Substitutions in a minibinder against a cupin domain

A tryptophan on a beta strand, where a helix and a loop of the binder met, was the landmark of this site on the target, an (S)-ureidoglycine aminohydrolase cupin domain-containing protein.

Target sequence: MIQIGARPQWKIDVERQPPQAKLDSLGVKGWGTWGCEVSNFSWTYSDNETAYVIEGEVTVTPTGGTPVLIQAGDLVKFPKGMTCKWDVTKAIKKYYTFE

Starting minibinder, 78 residues: SISERRIDRIIQRILDGEDLDEIQREVLGLIRSPAIKKRVRLFFKQAKSGMANVREGSFPFSVFRQHVADLREPLLEA

This is the structural model for those sequences.
Amino acid sequence: MIQIGARPQWKIDVERQPPQAKLDSLGVKGWGTWGCEVSNFSWTYSDNETAYVIEGEVTVTPTGGTPVLIQAGDLVKFPKGMTCKWDVTKAIKKYYTFE
Amino acid sequence: SISERRIDRIIQRILDGEDLDEIQREVLGLIRSPAIKKRVRLFFKQAKSGMANVREGSFPFSVFRQHVADLREPLLEA
């Protein structure tokens, strides 16, 4: 759902626990891999990113927006141009690709 | 196959701030597998973004270093 009113420019799309058939169809295992330890930092997305989280937990808060919890088993889309804070609370590993 | 010594040198050049476009061209020239090339292209796209965020002061170099280490796996498989 697109949020209206406060008009945040950025929406993080989270699909919890998608079926394996969907992950296979997307070719997730052929994507890039990334991970980091518990930490926090700011990040600006230069491209639309699709990620599937293998392990861990992070709360991602767009500037001026609401925190979004992301955990192992989540398929997530981050929009190009978004500045956000990453608060990694369990060491994270993910597959990622750019659209 | 790409030797571990060569991989270590590639990783160190990235961490030393050498031109990522040049390194990417060299690394892709060592790889025959299209699947591994795809993973390497994704790595370098992320690394260019990571370096840009490091230079702006918003993203720690220590996290960027962890990302650069992820290049080892696809190169060992190459």

That residue, Trp43, shared the target's surface with Trp31, Trp34, Phe41, Tyr96 and Phe98. The binder covered this aromatic face with helix 3, helix 4 and the loop between them. Each mutant was made from, and compared with, the best design so far, called the template. All structures and changes in binding were computed, and none was checked by experiment.

1. Phe43Ile replaced a helix 3 residue that only grazed the target's Tyr96. The mutant came out far behind in the prediction. Isoleucine made the same marginal contact, but the binder's Leu42 lost its packing against target Gly32. The phenyl ring may have helped position the helix despite touching so little of the target.

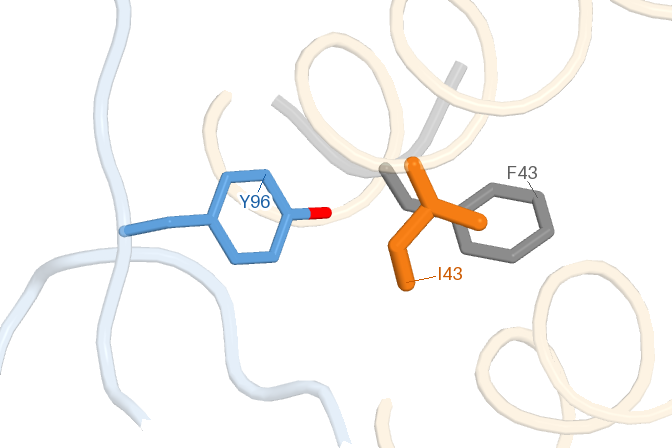
Binder Phe43Ile beside target Tyr96, with the old side chain gray, the new one orange and the target blue. The close-ups each come from a single predicted structure, whose polar contacts are dashed; the text follows the consensus of the predictions, so the two can differ.

2. Lys45Trp, Asn53Trp and Phe59Tyr were made together. Lys45 had formed a salt bridge with target Asp47 and rested on Phe98, Asn53 had met target Trp43 and the Thr44 backbone, and Phe59 had lain against target Phe41 and Trp43. The predicted effect was strongly negative. No reliable binding pose emerged, so added bulk and the loss of the salt bridge were only plausible causes.

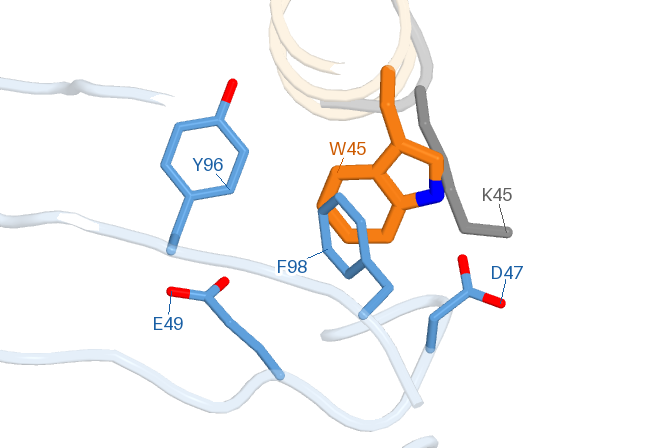
Lys45Trp, laid onto the template's pose, with target Asp47, Glu49, Tyr96 and Phe98.

3. Lys37Arg changed a helix 3 residue that had no persistent contact with the target. This mutant was superior by the score and became the template. Arginine made no lasting contact either, and the binder's Val63 lost touch with target Phe41, so the contacts did not explain the gain.

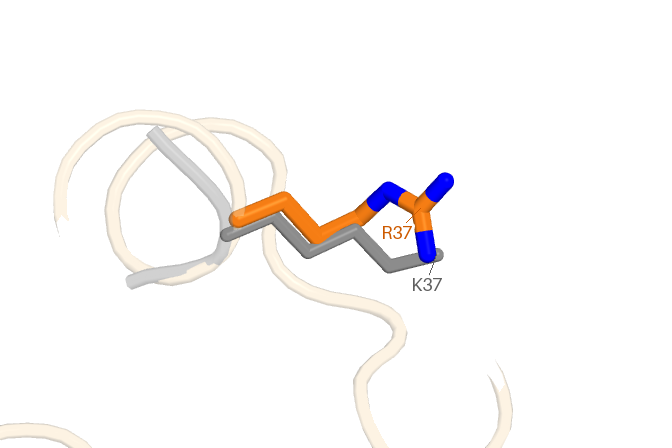
Lys37Arg, with no target residue near enough to draw.

4. Lys38His, Leu42Asn and Gln46Tyr all fell in helix 3. Lys38 had brushed target Gly30 and Trp31, Leu42 had nestled among target Trp31, Gly32, Thr97 and Phe98, and Gln46 had rested on target Tyr96 and Phe98. Binding was predicted to be much weaker. His38 and Asn42 hydrogen-bonded to target Thr97, and Tyr46 reached target Trp34 and Trp43. However, position 42 lost target Trp31, Gly32 and its backbone bond to Tyr96, and the binder's Lys45 lost its salt bridge. The new contacts probably could not repay those losses.

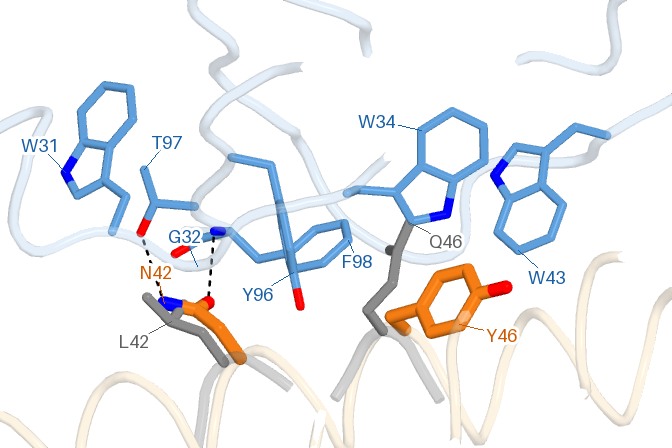
Leu42Asn and Gln46Tyr among target Trp31, Trp34, Trp43, Tyr96, Thr97 and Phe98.

5. Phe43Tyr added a hydroxyl to the binder ring that skimmed target Tyr96. By the score it was far inferior. Tyrosine hydrogen-bonded to target Thr33, including its backbone, yet the binder's Leu42 again came away from target Gly32. That shared loss suggested that both isoleucine and tyrosine disturbed the seating of helix 3.

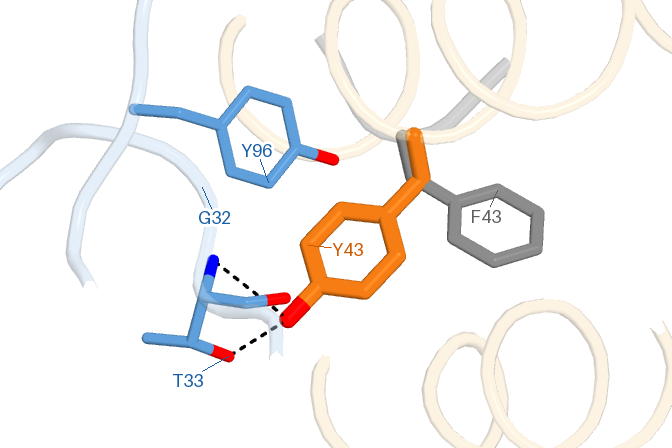
Phe43Tyr with target Gly32, Thr33 and Tyr96.

6. Lys38Tyr, Leu42Val and Lys45Arg altered, respectively, the light contact with target Gly30 and Trp31, the packing around target Trp31 and Phe98, and the salt bridge to target Asp47. The combination fell far behind in the prediction. It gave no trustworthy pose. Valine is shorter than leucine and less suited to a helix, but its effect could not be separated from the others.

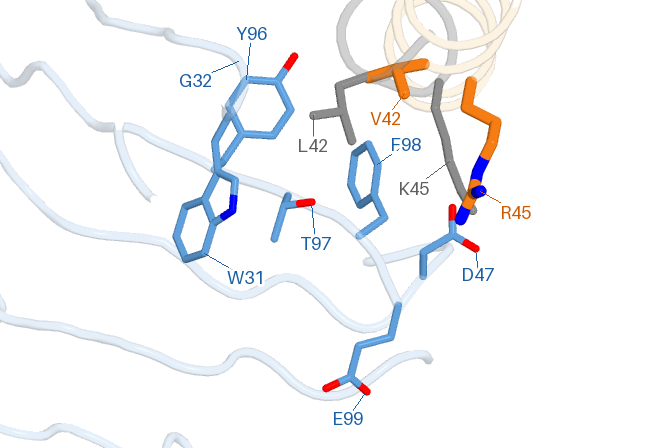
Leu42Val and Lys45Arg near target Trp31, Asp47, Tyr96 and Phe98.

7. Asn53Gln lengthened a helix 3 side chain that lay on target Trp43 and hydrogen-bonded to the Thr44 backbone. The mutant was predicted to bind more tightly and was carried forward. Glutamine kept both interactions and also packed against Thr44. The binder's Val63, Gln66 and Asp70 gained contacts with target Phe41, Glu37 and Thr33, respectively, while its Ser58 lost its hold on target Ser42. The extra reach may have let helix 4 settle closer.

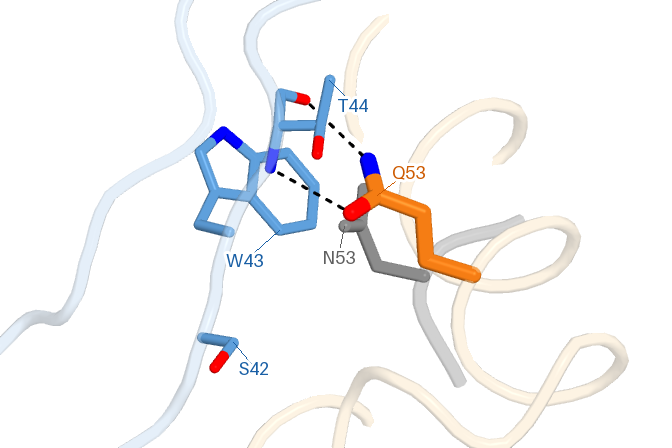
Asn53Gln with target Ser42, Trp43 and Thr44.

8. Phe43Ile, near target Tyr96, was combined with Val63Glu and Asp70Tyr in helix 4. Val63 had touched target Phe41, and Asp70 had met target Thr33 and the Gly35 backbone. The result was markedly inferior by the score. Glu63 added a hydrogen bond to target Ser39 and Tyr70 reached target Trp34, but the binder's Gln66 let go of target Cys36 and Glu37. Given mutant 1, Phe43Ile could have been enough to cause the drop.

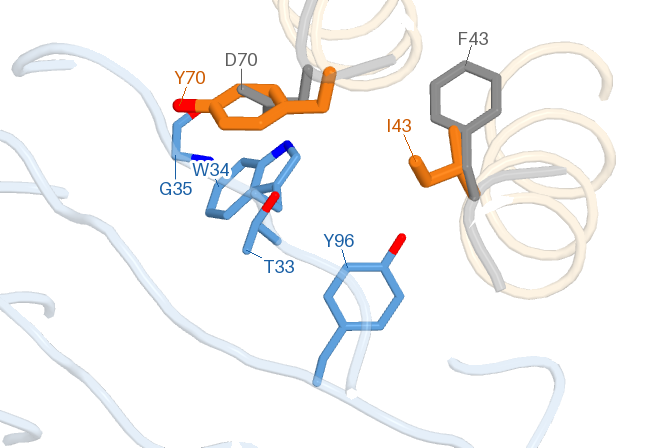
Asp70Tyr and Phe43Ile with target Thr33, Trp34, Gly35 and Tyr96.

9. Gln46His replaced a glutamine that by then rested against target Trp43, Tyr96 and Phe98. Predicted binding was essentially unchanged, and the template stayed. Histidine touched the same rings, which apparently accepted either side chain, although the binder's Gln66 lost its packing against target Cys36.

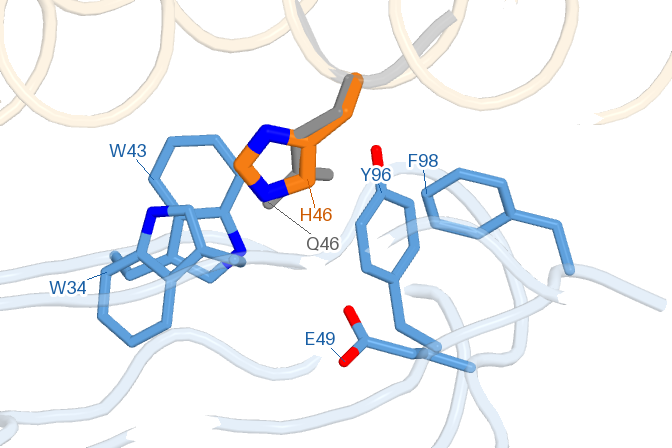
Gln46His among target Trp34, Trp43, Tyr96 and Phe98.

10. Leu42Arg changed the leucine lying among target Trp31, Gly32, Thr97 and Phe98. The predicted effect was negative. Arginine kept much of the packing and hydrogen-bonded to target Thr97, but lost Gly32 and the backbone bond to Tyr96. A long, charged side chain probably fitted this largely nonpolar patch less well.

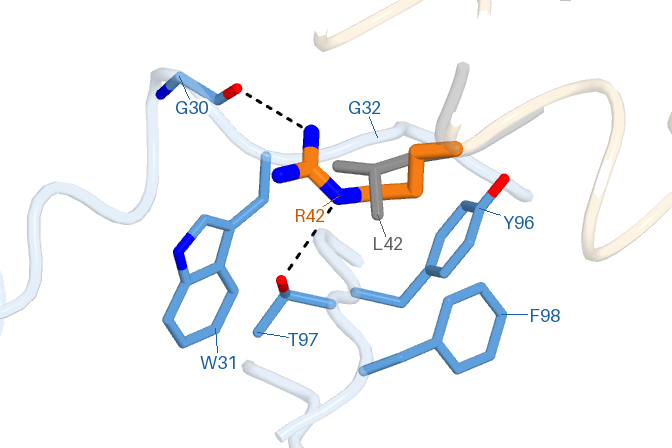
Leu42Arg with target Trp31, Gly32, Tyr96, Thr97 and Phe98.

11. Gln46Arg, His67Gly and Asp70Glu spanned helices 3 and 4. Gln46 had touched target Trp43, Tyr96 and Phe98, His67 had leaned on target Trp34, and Asp70 had met target Thr33 and Gly35. This mutant came out ahead in the prediction and became the template. Arg46 lay against target Trp34, Tyr96 and Phe98, while Gly67 made little contact. Glu70 touched target Trp34, hydrogen-bonded to Thr33 and formed a salt bridge with Lys93. The binder's Leu42 and Phe43 also gained contacts with target Tyr96, and its Val63 with target Cys36. Glutamate's reach and the room left by histidine may have allowed a closer fit, but none of these substitutions was tested alone.

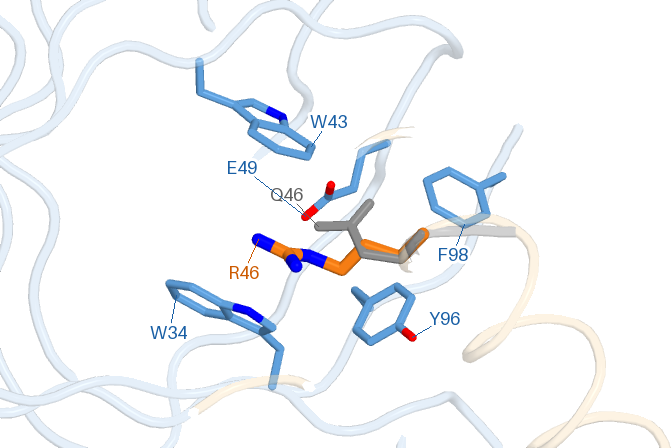
Gln46Arg with target Trp34, Trp43, Glu49, Tyr96 and Phe98.

12. Lys38Thr shortened a helix 3 residue that just reached target Gly30 and Trp31. The mutant finished level in the prediction and was not kept. Threonine grazed only Gly30, consistent with a peripheral position that contributed little.

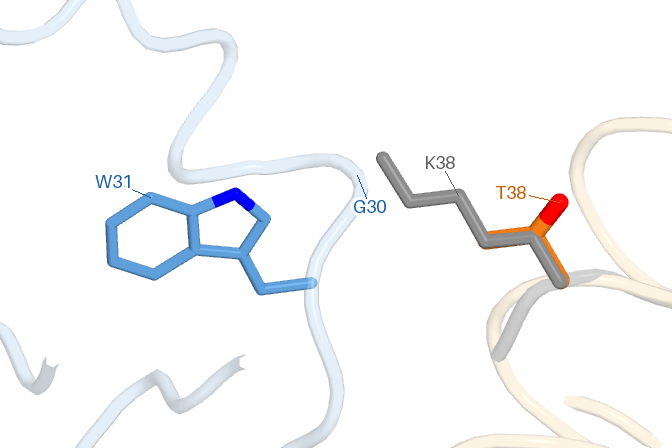
Lys38Thr beside target Gly30 and Trp31.

13. Arg46Met removed the charge from the side chain lying on target Trp34, Tyr96 and Phe98. The predicted effect was neutral, so arginine remained. Methionine kept Tyr96 and Phe98 and exchanged Trp34 for Trp43, suggesting that these target rings did not require a cation.

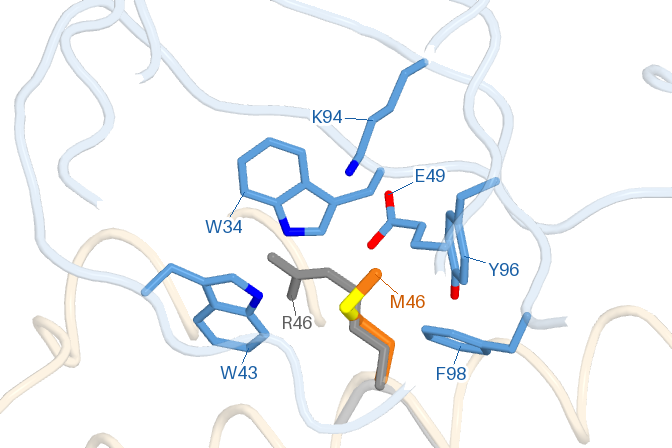
Arg46Met among target Trp34, Trp43, Tyr96 and Phe98.

14. Ser58Leu altered a loop residue in faint contact with target Ser42. It was neither superior nor inferior by the score, and the template stood. Leucine made equally slight contact, so its added nonpolar surface apparently found nothing to cover.

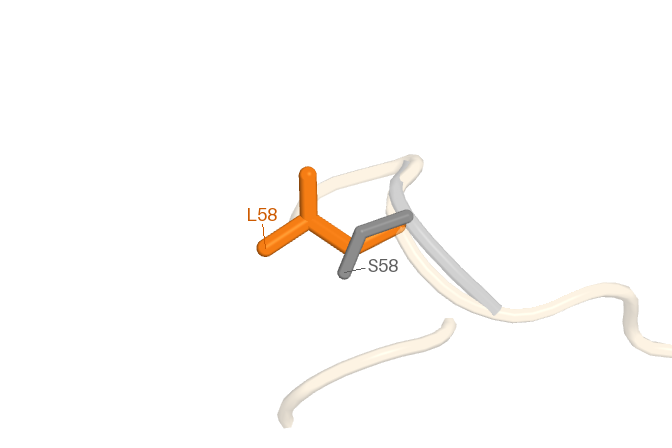
Ser58Leu, with no target residue close enough to show.

15. Gln66Thr replaced a helix 4 residue that packed against target Cys36 and Glu37 and hydrogen-bonded to the latter's backbone. Predicted affinity hardly moved, and glutamine was retained. Threonine only brushed target Gly35 and Cys36. The lost bond may have been worth little because water can satisfy such groups too.

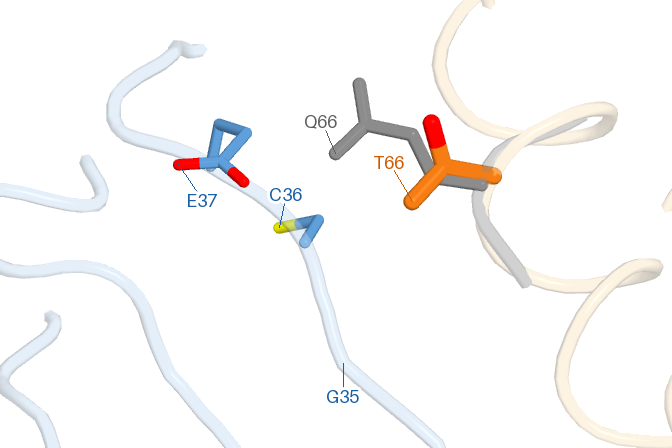
Gln66Thr with target Gly35, Cys36 and Glu37.

16. Gln53Met exchanged the side chain that lay on target Trp43 and Thr44 and bonded to the Thr44 backbone. The mutant was predicted to bind about as tightly and was not adopted. Methionine preserved the packing without the hydrogen bond. Since asparagine had the bond and trailed glutamine, length and packing seemed to matter more.

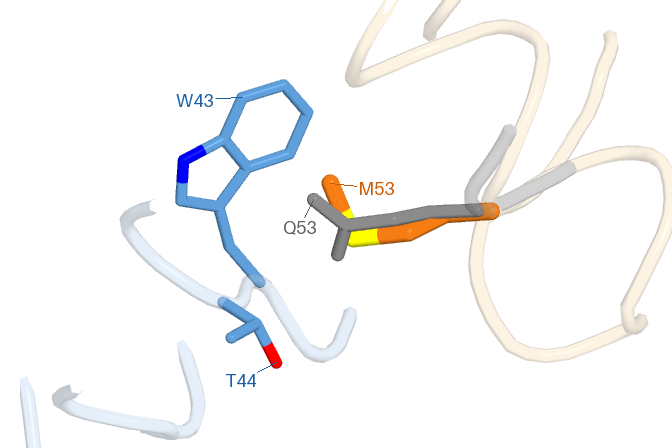
Gln53Met against target Trp43 and Thr44.

17. Ser58Gly removed the loop side chain that skimmed target Ser42. The prediction showed no clear difference, leaving the template in place. Glycine formed a backbone-to-backbone hydrogen bond with Ser42, while the binder's Ser49 lost its bond to target Ser46, perhaps an even trade.

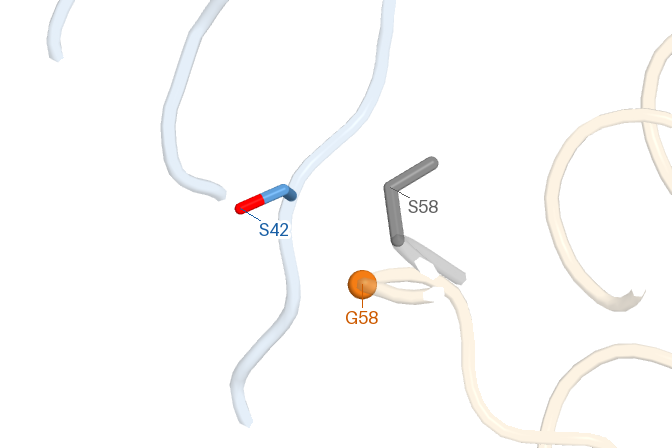
Ser58Gly beside target Ser42.

18. Arg46Asp, Gly50Val and Glu73Thr came together. Arg46 had rested on target Trp34, Tyr96 and Phe98, whereas Gly50 in helix 3 had grazed target Trp43 and Glu73 in helix 4 had grazed target Thr33. The mutant roughly tied with the template by the score and was not kept. Val50 packed against Trp43, Asp46 kept only Tyr96 and Phe98, and Thr73 had no lasting contact. The binder's Leu42 and Phe43 lost contacts with target Tyr96, and its Ser49 left target Trp43. Gains and losses may have cancelled.

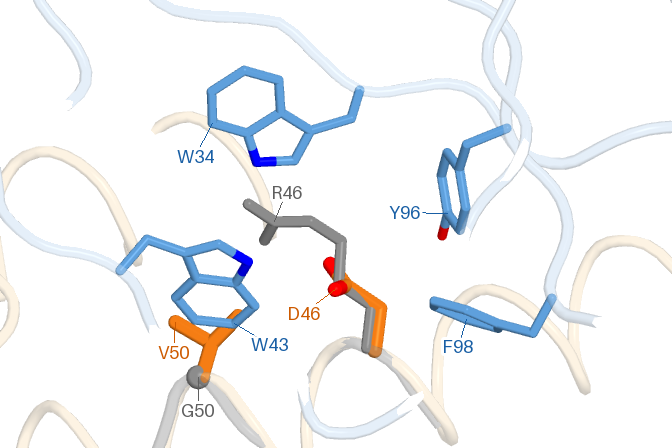
Arg46Asp and Gly50Val with target Trp34, Trp43, Tyr96 and Phe98.

The best design overall was mutant 11, carrying Lys37Arg, Gln46Arg, Asn53Gln, His67Gly and Asp70Glu. It came out far ahead of the start in the prediction, with a confidently modelled interface.

Final sequence: SISERRIDRIIQRILDGEDLDEIQREVLGLIRSPAIRKRVRLFFKRAKSGMAQVREGSFPFSVFRQGVAELREPLLEA

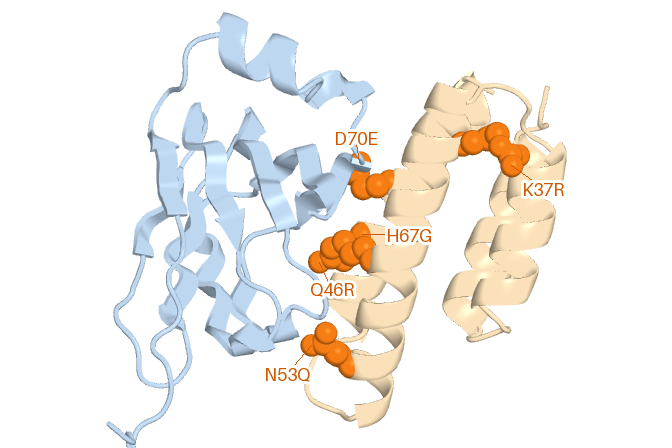
The whole final complex, with the target pale blue, the binder pale orange and side chains that differ from the start as orange spheres.

The predictions favored a binder that covered the target's aromatic face with a well-seated helix 3. That meant leucine at binder position 42, against target Trp31, Gly32 and Phe98, and phenylalanine at 43. Position 53 did best with a long side chain, glutamine or methionine, over target Trp43 and Thr44, while position 46 accepted several chemistries against target Tyr96 and Phe98. Arginine at 37 was favored for no evident reason, and Arg46, Gly67 and Glu70 were favored as a set.

The best model also placed the binder's Phe59, Pro60 and Val63 around target Phe41, and paired binder Lys45 and Glu70 with target Asp47 and Lys93, though no single substitution tested those contacts. Binder positions 38, 58 and 66 tolerated the single changes tried. The predictions argued against isoleucine or tyrosine at 43, arginine at 42, and combined changes that removed Leu42 or Lys45. New hydrogen bonds did not rescue any mutant that loosened the packing at position 42.